A lone tryptophan sat near the start of the target, the putative protein Wsv483, on a helical face that ran from hydrophobic side chains toward charged ones. The binder was an antibody Fv.

Target sequence: MAITYDEVWISTMREINICKDYIRNYEKKILSLEKELGIKASQLNEDMLKDKKIRKLYETKLALEREQERLKGLEELLK

Starting design: VH: QVQLLESGGGLVQPGRSLRLSCAASGFTLSSHDMHWVRQPPGKGLEWVSGSSKDGRFTVYADSVKGRFTISRDSAKNSLHLQMNSLRVEDTALYYCAKDHSDSSGGPLIDFWFDIWGQGTMVTVSS VL: AIRMTQSPSSLSASVGDRVTITCRASQSIYSFLNWYQQKPGKAPNLLIYAADLLQSGVPSRFSGSGSGTDFTLTISSLQPEDFATYYCQQSFDAPATFGGGTKVEIK

Computed backbone of the complex, before any changes:
């Protein structure tokens, strides 16, 4: 069925690539913040979110997770 | 050892056909996106065609659409390029290239050419 | 198709020089840019993918930078084995497209 889906496939490929670029940038941001703060995003708890920079790490982790779900949805569309 | 070996090049007249083959060893072609890339003598690189690992999606450069067909032969672990209605401007060294396999396993073509064959020369001349 | 413009088309340099090659895309390709090295009579070798990531086995004197439309390949201290032609290639959209190449020659 390659011919019937060529244009949809290419358009979705562009969306997936943009989504992957966001994911890459969020991952870099998380690593930078973890290094600055000396904390892994996996170790966050509610008391730690009082700090503005730790809250930024948490928000970036959530943004990453949302983009990863968006990527998964886009990939499922082509299956 | 991962290797790609192209064959089927030669001298042909304009309007004729050739079929290129690319034999893969050291890996299974059906696990990787695969491409044809060409280089006219003394000139730069031009991507020609790509096939997704599952064969569901094929793409072509505008200059070859309708004339060239990329295909796979899983029994022979080989990639092929059927070239019809050949033109002088199709003269080039044709490389087979493996796409980088670091993708998350989606059906996408990544266009990262990490393993190349030695090329097979196609000359279109009267 | 996305046009890729490399500059310069050729350059002369000495061993030990810092060499910079640029690549410009006709539209944003985000970070989806690869660099290849090609020596005479040989197939290209992938040097850099995703604009700034080194392929396994590539010496650390090679580095890439840029995003959007403007990209740079830098060789920090040119070695005798680095005299070759370098190509950029966008991997954002089909058809994949290459720059015209930059030949690096001995001065």
């Amino acid at each position: 069925m390659a011919i019937t889906y060529d244009e949809v496939w290419i358009s979705t490929m562009r969306e997936i690539n943009i989504c992957k670029d966001y994911i890459r940038n969020y991952e870099k941001k998380i690593l930078s913040l973890e290094k600055e703060l000396g904390i892994k995003a996996s170790q966050l708890n509610e008391d730690m979110l009082k700090d503005k920079k730790i809250r930024k790490l948490y928000e970036t982790k959530l943004a990453l997770e949302r983009e990863q779900e968006r990527l998964k949805g886009l990939e499922e569309l082509l299956k | 050892q991962v290797q790609l070996l192209e064959s089927g090049g030669g001298l042909v007249q304009p309007g004729r056909s050739l079929r290129l083959s690319c034999a893969a060893s050291g890996f299974t072609l059906s696990s990787h996106d695969m491409h044809w890339v060409r280089q006219p003598p003394g000139k730069g690189l031009e991507w020609v065609s790509g096939s997704s690992k599952d064969g569901r999606f094929t793409v072509y450069a505008d200059s070859v659409k309708g004339r060239f067909t990329i295909s796979r032969d899983s029994a022979k672990n080989s990639l092929h390029l059927q070239m019809n209605s050949l033109r002088v401007e199709d003269t080039a060294l044709y490389y087979c290239a493996k796409d980088h396999s670091d993708s998350s396993g989606g059906p996408l073509i990544d266009f990262w050419f990490d393993i190349w064959g030695q090329g097979t020369m196609v000359t279109v001349s009267s | 198709a996305i046009r890729m413009t490399q500059s310069p088309s050729s350059l002369s340099a000495s061993v030990g020089d810092r060499v910079t090659i640029t690549c410009r895309a006709s539209q944003s390709i985000y970070s989806f840019l690869n660099w290849y090295q090609q020596k005479p009579g040989k197939a290209p070798n992938l040097l850099i993918y995703a604009a700034d990531l080194l392929q396994s086995g590539v010496p650390s004197r090679f580095s890439g930078s840029g995003s959007g439309t403007d990209f740079t390949l830098t060789i920090s201290s040119l070695q005798p084995e680095d005299f070759a032609t370098y190509y950029c290639q966008q991997s954002f959209d089909a058809p994949a497209t290459f720059g015209g190449g930059t030949k690096v020659e001995i001065k």

All structures and effects on binding described here came from computer prediction rather than laboratory measurement. H: and L: mark the binder's heavy and light chains, each numbered sequentially; target residues carry no prefix.

Initially, H:Phe57 rested against that tryptophan, Trp9, H:Phe111 against Met13, and H:Arg56 hydrogen-bonded to the Leu78 backbone. The light chain covered the stretch from Arg14 to Lys28. Each round modified the template, meaning the best design so far.

## Round 1: L:Ser31 and L:Phe92

The likely effect of L:Ser31→Lys with L:Phe92→Trp was much weaker predicted binding. The serine had hydrogen-bonded to Asp21 and Arg24, while the phenylalanine lay against Asn17 and Ile18. The variant could not be placed reliably, so repulsion between lysine and Arg24, or crowding by tryptophan, remained conjecture. Neither replacement was kept.

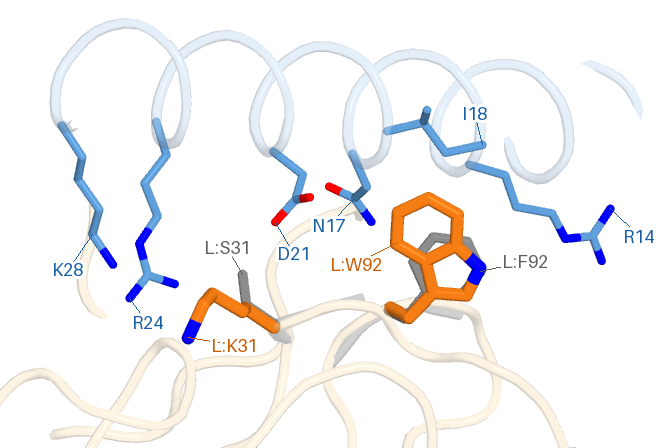
L:Phe92→Trp and L:Ser31→Lys overlaid on the template's pose, with old side chains gray, new ones orange, and target residues including Asn17, Asp21 and Arg24 blue. Here and below, any dashes link polar atoms that lie close in one sampled model; the text goes by what most predictions agree on, which may be fewer bonds.

## Round 2: L:Ser31 and L:Asp52

The thing to know about L:Ser31→Arg with L:Asp52→Tyr was that it greatly weakened the modelled interaction. L:Asp52 had formed salt bridges with Arg24 and Lys28. Removing that acid while adding positive charge nearby plausibly suited this basic patch poorly, although no dependable pose emerged. The template stood.

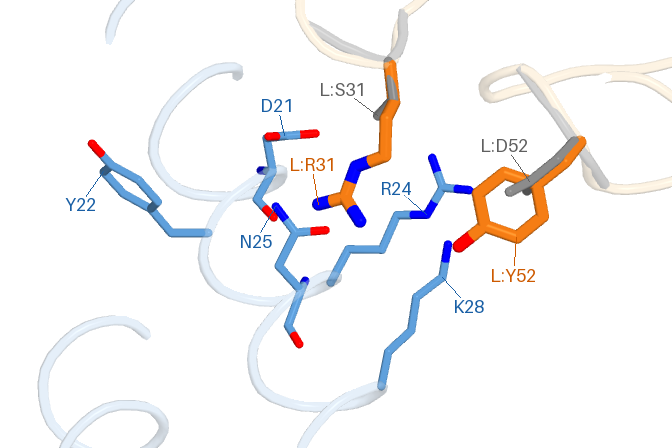
L:Asp52→Tyr and L:Ser31→Arg overlaid on the template's pose beside Asp21, Arg24 and Lys28.

## Round 3: L:Asp52 and L:Ser91

As for L:Asp52→Ser with L:Ser91→Gln, the variant was predicted to bind far more loosely and was dropped. Its placement was again uncertain. L:Ser91 had only grazed Asn17, so the loss of the aspartate's salt bridges was the more obvious suspect, though the longer glutamine could also have interfered.

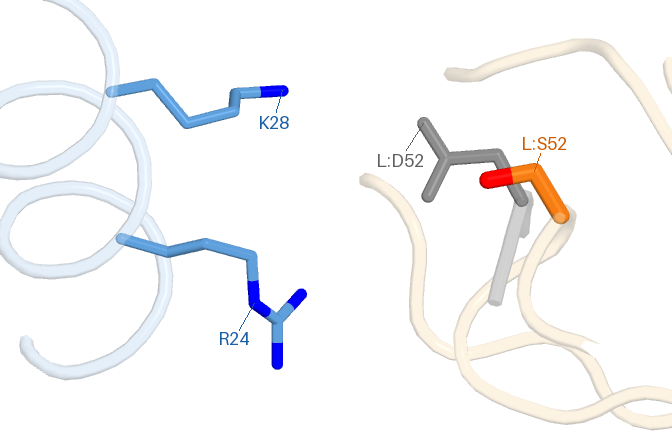
L:Asp52→Ser beside Arg24 and Lys28.

## Round 4: H:Phe57 and L:Phe32

Against the target, the variant with H:Phe57→Trp and L:Phe32→Leu performed worse than the template in the prediction. The original rings had met Trp9 and Asn17, respectively. Enlarging one or removing the other may have spoiled the fit, but there was no trustworthy pose to inspect. Both phenylalanines stayed.

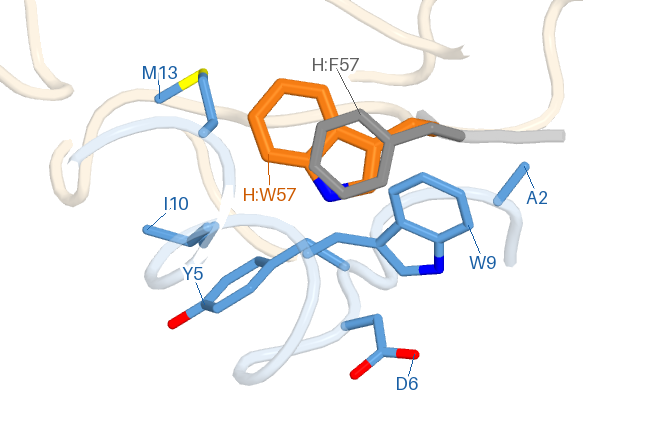
H:Phe57→Trp near Tyr5, Trp9, Ile10 and Met13.

## Round 5: H:Leu108 and L:Ala94

According to the prediction, H:Leu108→Tyr with L:Ala94→Val made the binder better at holding the target. The leucine had merely brushed Trp9 and Leu78. Tyrosine packed against both, reached Met13, Ile16, Lys20 and Glu75, and hydrogen-bonded to Lys20. Valine firmed up a marginal contact with Met13. Either replacement may have filled unused space, and both entered the template.

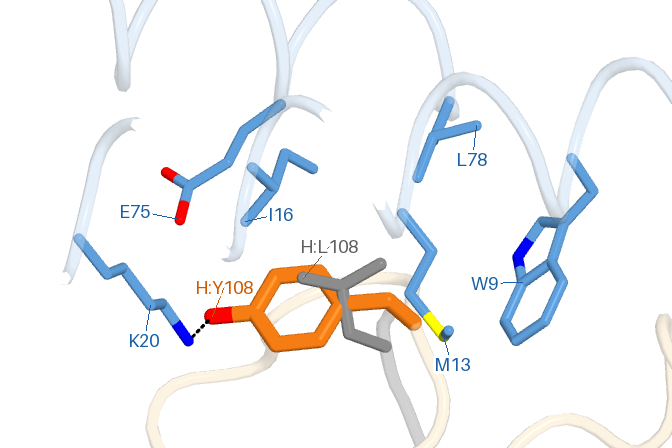
H:Leu108→Tyr among Trp9, Met13, Ile16, Lys20, Glu75 and Leu78.

## Round 6: H:Arg56 and L:Ser31

The expected effect of H:Arg56→Tyr with L:Ser31→Thr was weaker binding. Tyrosine lost the arginine's hydrogen bond to the Leu78 backbone and found no stable partner. Threonine preserved the hydroxyl's bonds to Asp21 and Arg24, but a backbone bond to Asp21 disappeared. Either loss could have mattered, and the pair was discarded.

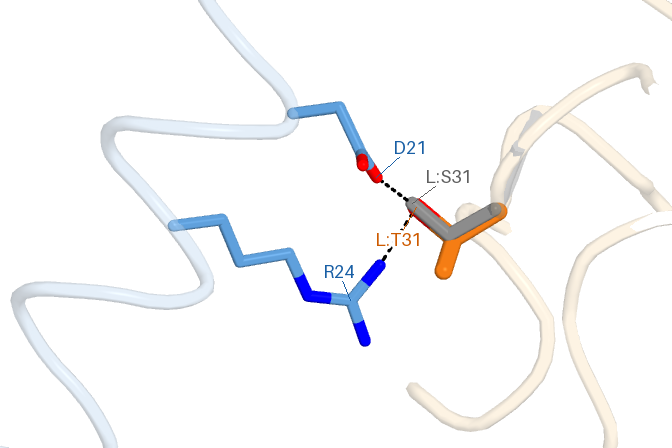
L:Ser31→Thr beside Asp21 and Arg24.

## Round 7: H:Trp112 and H:Asp114

The point about H:Trp112→Glu with H:Asp114→Glu was that it strengthened the computed interaction. Neither position touched the target consistently before or after, so contacts did not explain the gain. An indirect effect on their loop, CDR-H3, was possible. Both glutamates were carried forward.

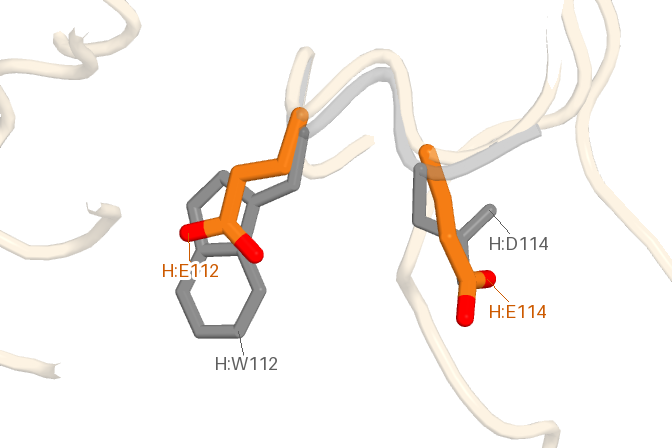
H:Trp112→Glu and H:Asp114→Glu, with no target residue near enough to draw.

## Round 8: H:Asp99, H:Gly105 and H:Pro107

With H:Asp99→Thr, H:Gly105→Val and H:Pro107→Gly, the binder was predicted to hold the target more tightly, and it became the template. Valine added packing against Glu75 and Leu78. H:Gly107 gave up the proline's contact with Leu78 but retained the backbone hydrogen bond to Trp9, while H:Thr99, like its predecessor, made no lasting contact.

Elsewhere, H:Tyr108 exchanged its Glu75 contacts for a hydrogen bond to Asn17, H:Arg56 gained a backbone bond with Ile3, and H:Asp110 lost a salt bridge to Lys20. Replacing rigid proline with flexible glycine may have let the loop resettle.

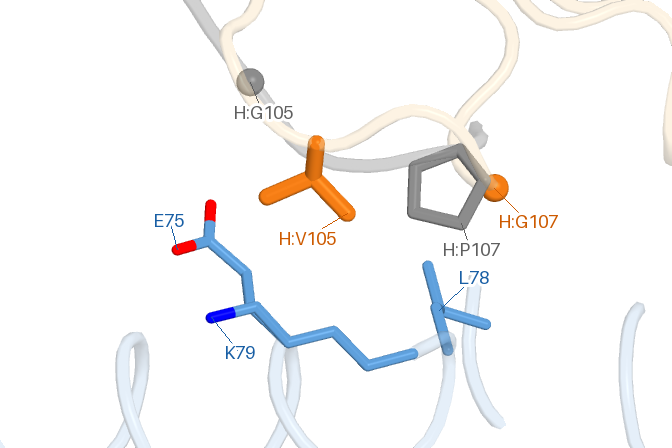
H:Pro107→Gly and H:Gly105→Val near Glu75, Leu78 and Lys79.

## Round 9: H:Val105 and H:Tyr108

The predicted effect of the reversions H:Val105→Gly and H:Tyr108→Leu was weaker binding. Glycine surrendered the packing against Leu78 and scarcely reached Glu75. Leucine still met Met13 and Ile16 but, lacking a hydroxyl, lost the bond to Asn17. The larger side chains stayed, their separate contributions unresolved.

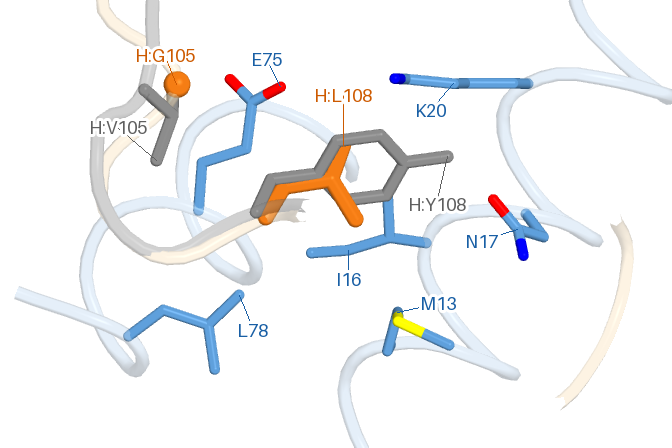
H:Tyr108→Leu and H:Val105→Gly with Met13, Ile16, Asn17, Glu75 and Leu78.

## Round 10: H:Phe57 and H:Gly107

The thing to know about H:Phe57→Pro with H:Gly107→Ile was that it sharply weakened the predicted interaction. Proline still touched Trp9 but no longer Ile3. Isoleucine gained packing against Ile16, Glu75 and Leu78, yet the backbone bond to Trp9 vanished and the binder shifted. Added hydrophobic contact apparently could not offset the altered geometry. Neither replacement survived.

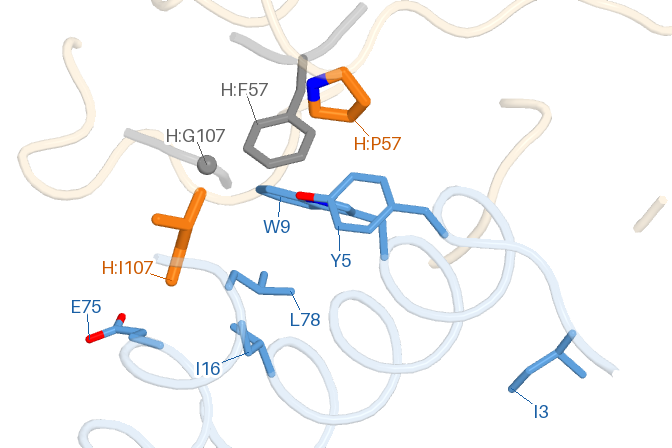
H:Gly107→Ile and H:Phe57→Pro with Ile3, Trp9, Ile16, Glu75 and Leu78.

## Round 11: H:Val59, L:Tyr30 and L:Ala50

As for H:Val59→Ala, L:Tyr30→Ile and L:Ala50→Gly together, modelled binding was far looser, and the template stood. Valine had packed against Tyr5 and Trp9, whereas alanine only skimmed Tyr5. Both light-chain positions kept their partners, but neighbouring L:Ser31 lost its hydrogen bonds to Asp21 and its packing against Arg24. Smaller side chains may thus have loosened both ends of the interface.

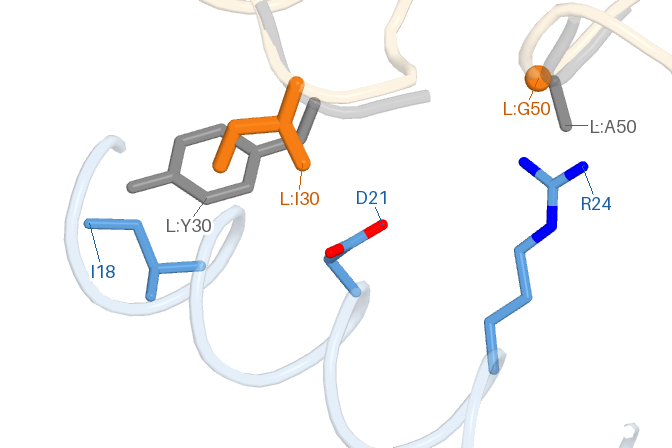
L:Tyr30→Ile and L:Ala50→Gly beside Ile18, Asp21 and Arg24.

## Round 12: H:Gly107 and H:Tyr108

Against the target, the variant with H:Gly107→Pro and H:Tyr108→Leu was computed to perform worse than the template and was set aside. Proline preserved the backbone bond to Trp9, and both restored residues touched Leu78. However, the tyrosine's bond to Asn17, the H:Arg56 bond to Ile3 and the H:Val59 contact with Trp9 all disappeared, perhaps outweighing that packing.

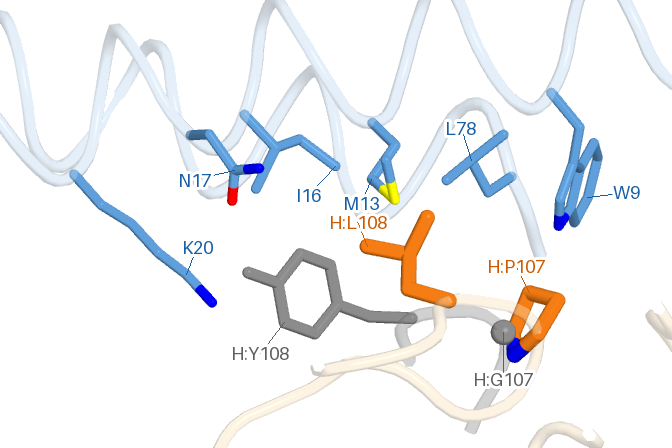
H:Tyr108→Leu and H:Gly107→Pro among Trp9, Met13, Ile16, Asn17 and Leu78.

## Round 13: H:Val59, H:Tyr108 and L:Ala50

According to the prediction, H:Val59→Ile, H:Tyr108→Leu and L:Ala50→Leu made the binder worse at holding the target. Isoleucine kept Tyr5 but lost Trp9, H:Leu108 again traded Asn17 for Leu78, and L:Leu50 maintained the backbone bond to Arg24. The recurring setback on removing H:Tyr108 suggested that it mattered, although it was never changed alone. Nothing was adopted.

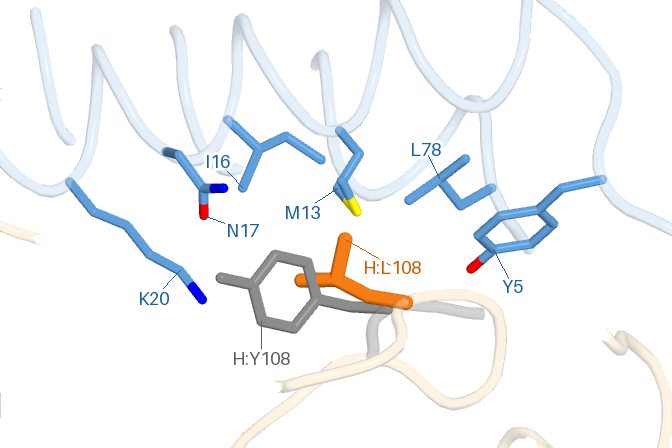
H:Tyr108→Leu near Met13, Ile16, Asn17 and Leu78.

## Round 14: H:Arg56 and H:Ile109

The expected effect of H:Arg56→Ile with H:Ile109→Ser was weaker binding. Arginine had linked Ile3 and Leu78, and H:Ile109 had leaned against Trp9; neither successor held a steady contact. The binder moved, and H:Val105 and H:Gly107 also lost their partners, suggesting that one or both original residues helped position CDR-H3. The template was retained.

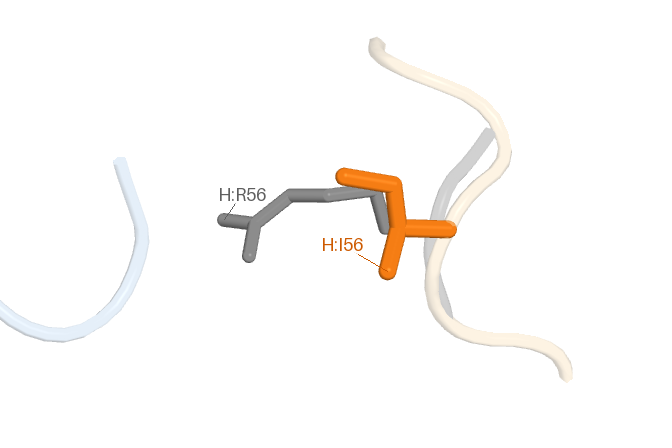
H:Arg56→Ile, with the old binder overlaid on the new pose and no target residue close enough to show.

## Round 15: H:Gly55, H:Phe57 and H:Phe111

The point about H:Gly55→Asp, H:Phe57→Leu and H:Phe111→Ser was that together they weakened the modelled interaction. Faint contacts from H:Gly55 to Ala2 and H:Phe111 to Met13 faded. Leucine reached Trp9 but not Ile3, H:Arg56 lost its Ile3 bond, and H:Val59 and H:Ile109 left Trp9. A looser enclosure of the tryptophan was a plausible cause, and the replacements were dropped.

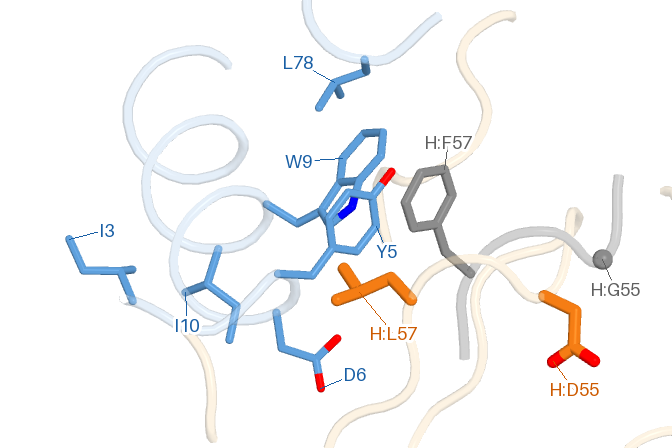
H:Phe57→Leu and H:Gly55→Asp near Ile3, Tyr5, Asp6 and Trp9.

## What the target wanted

The best design was the template from round 8, predicted to bind far better than the start, with moderate confidence in its interface. It carried H:Asp99→Thr, H:Gly105→Val, H:Pro107→Gly, H:Leu108→Tyr, H:Trp112→Glu, H:Asp114→Glu and L:Ala94→Val.

Final design: VH: QVQLLESGGGLVQPGRSLRLSCAASGFTLSSHDMHWVRQPPGKGLEWVSGSSKDGRFTVYADSVKGRFTISRDSAKNSLHLQMNSLRVEDTALYYCAKTHSDSSVGGYIDFEFEIWGQGTMVTVSS VL: AIRMTQSPSSLSASVGDRVTITCRASQSIYSFLNWYQQKPGKAPNLLIYAADLLQSGVPSRFSGSGSGTDFTLTISSLQPEDFATYYCQQSFDVPATFGGGTKVEIK

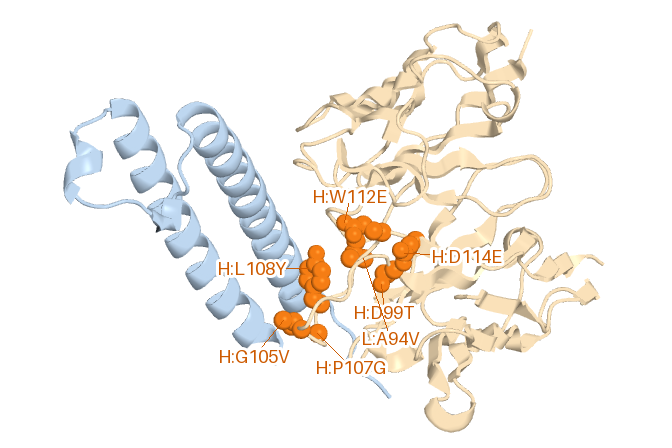
The final complex, with the target pale blue, the binder pale orange, and side chains differing from the start as orange spheres.

The predictions favored a hydrophobic enclosure around Trp9, built from H:Phe57, H:Val59, H:Ile109 and L:Val94, with a backbone hydrogen bond from H:Gly107. Beside it, they favored a hydroxyl-bearing ring, H:Tyr108, spanning Met13, Ile16 and Asn17; a compact branched residue, H:Val105, against Glu75 and Leu78; and a long hydrogen-bond donor, H:Arg56, linking the target's two ends.

Along the polar stretch, the preferred design kept aromatic L:Tyr30, L:Phe32 and L:Phe92 around Asn17 and Ile18, small polar L:Ser31 at Asp21, and acids opposite bases: L:Asp52 at Arg24 and Lys28, and L:Asp93 at Arg14.

Because replacements always came in groups, individual preferences remained inferences. The predictions disfavored combinations that put positive charge in place of L:Ser31, removed L:Asp52, H:Arg56 or H:Tyr108, thinned the packing around Trp9, or gained hydrophobic contact at the expense of hydrogen bonds.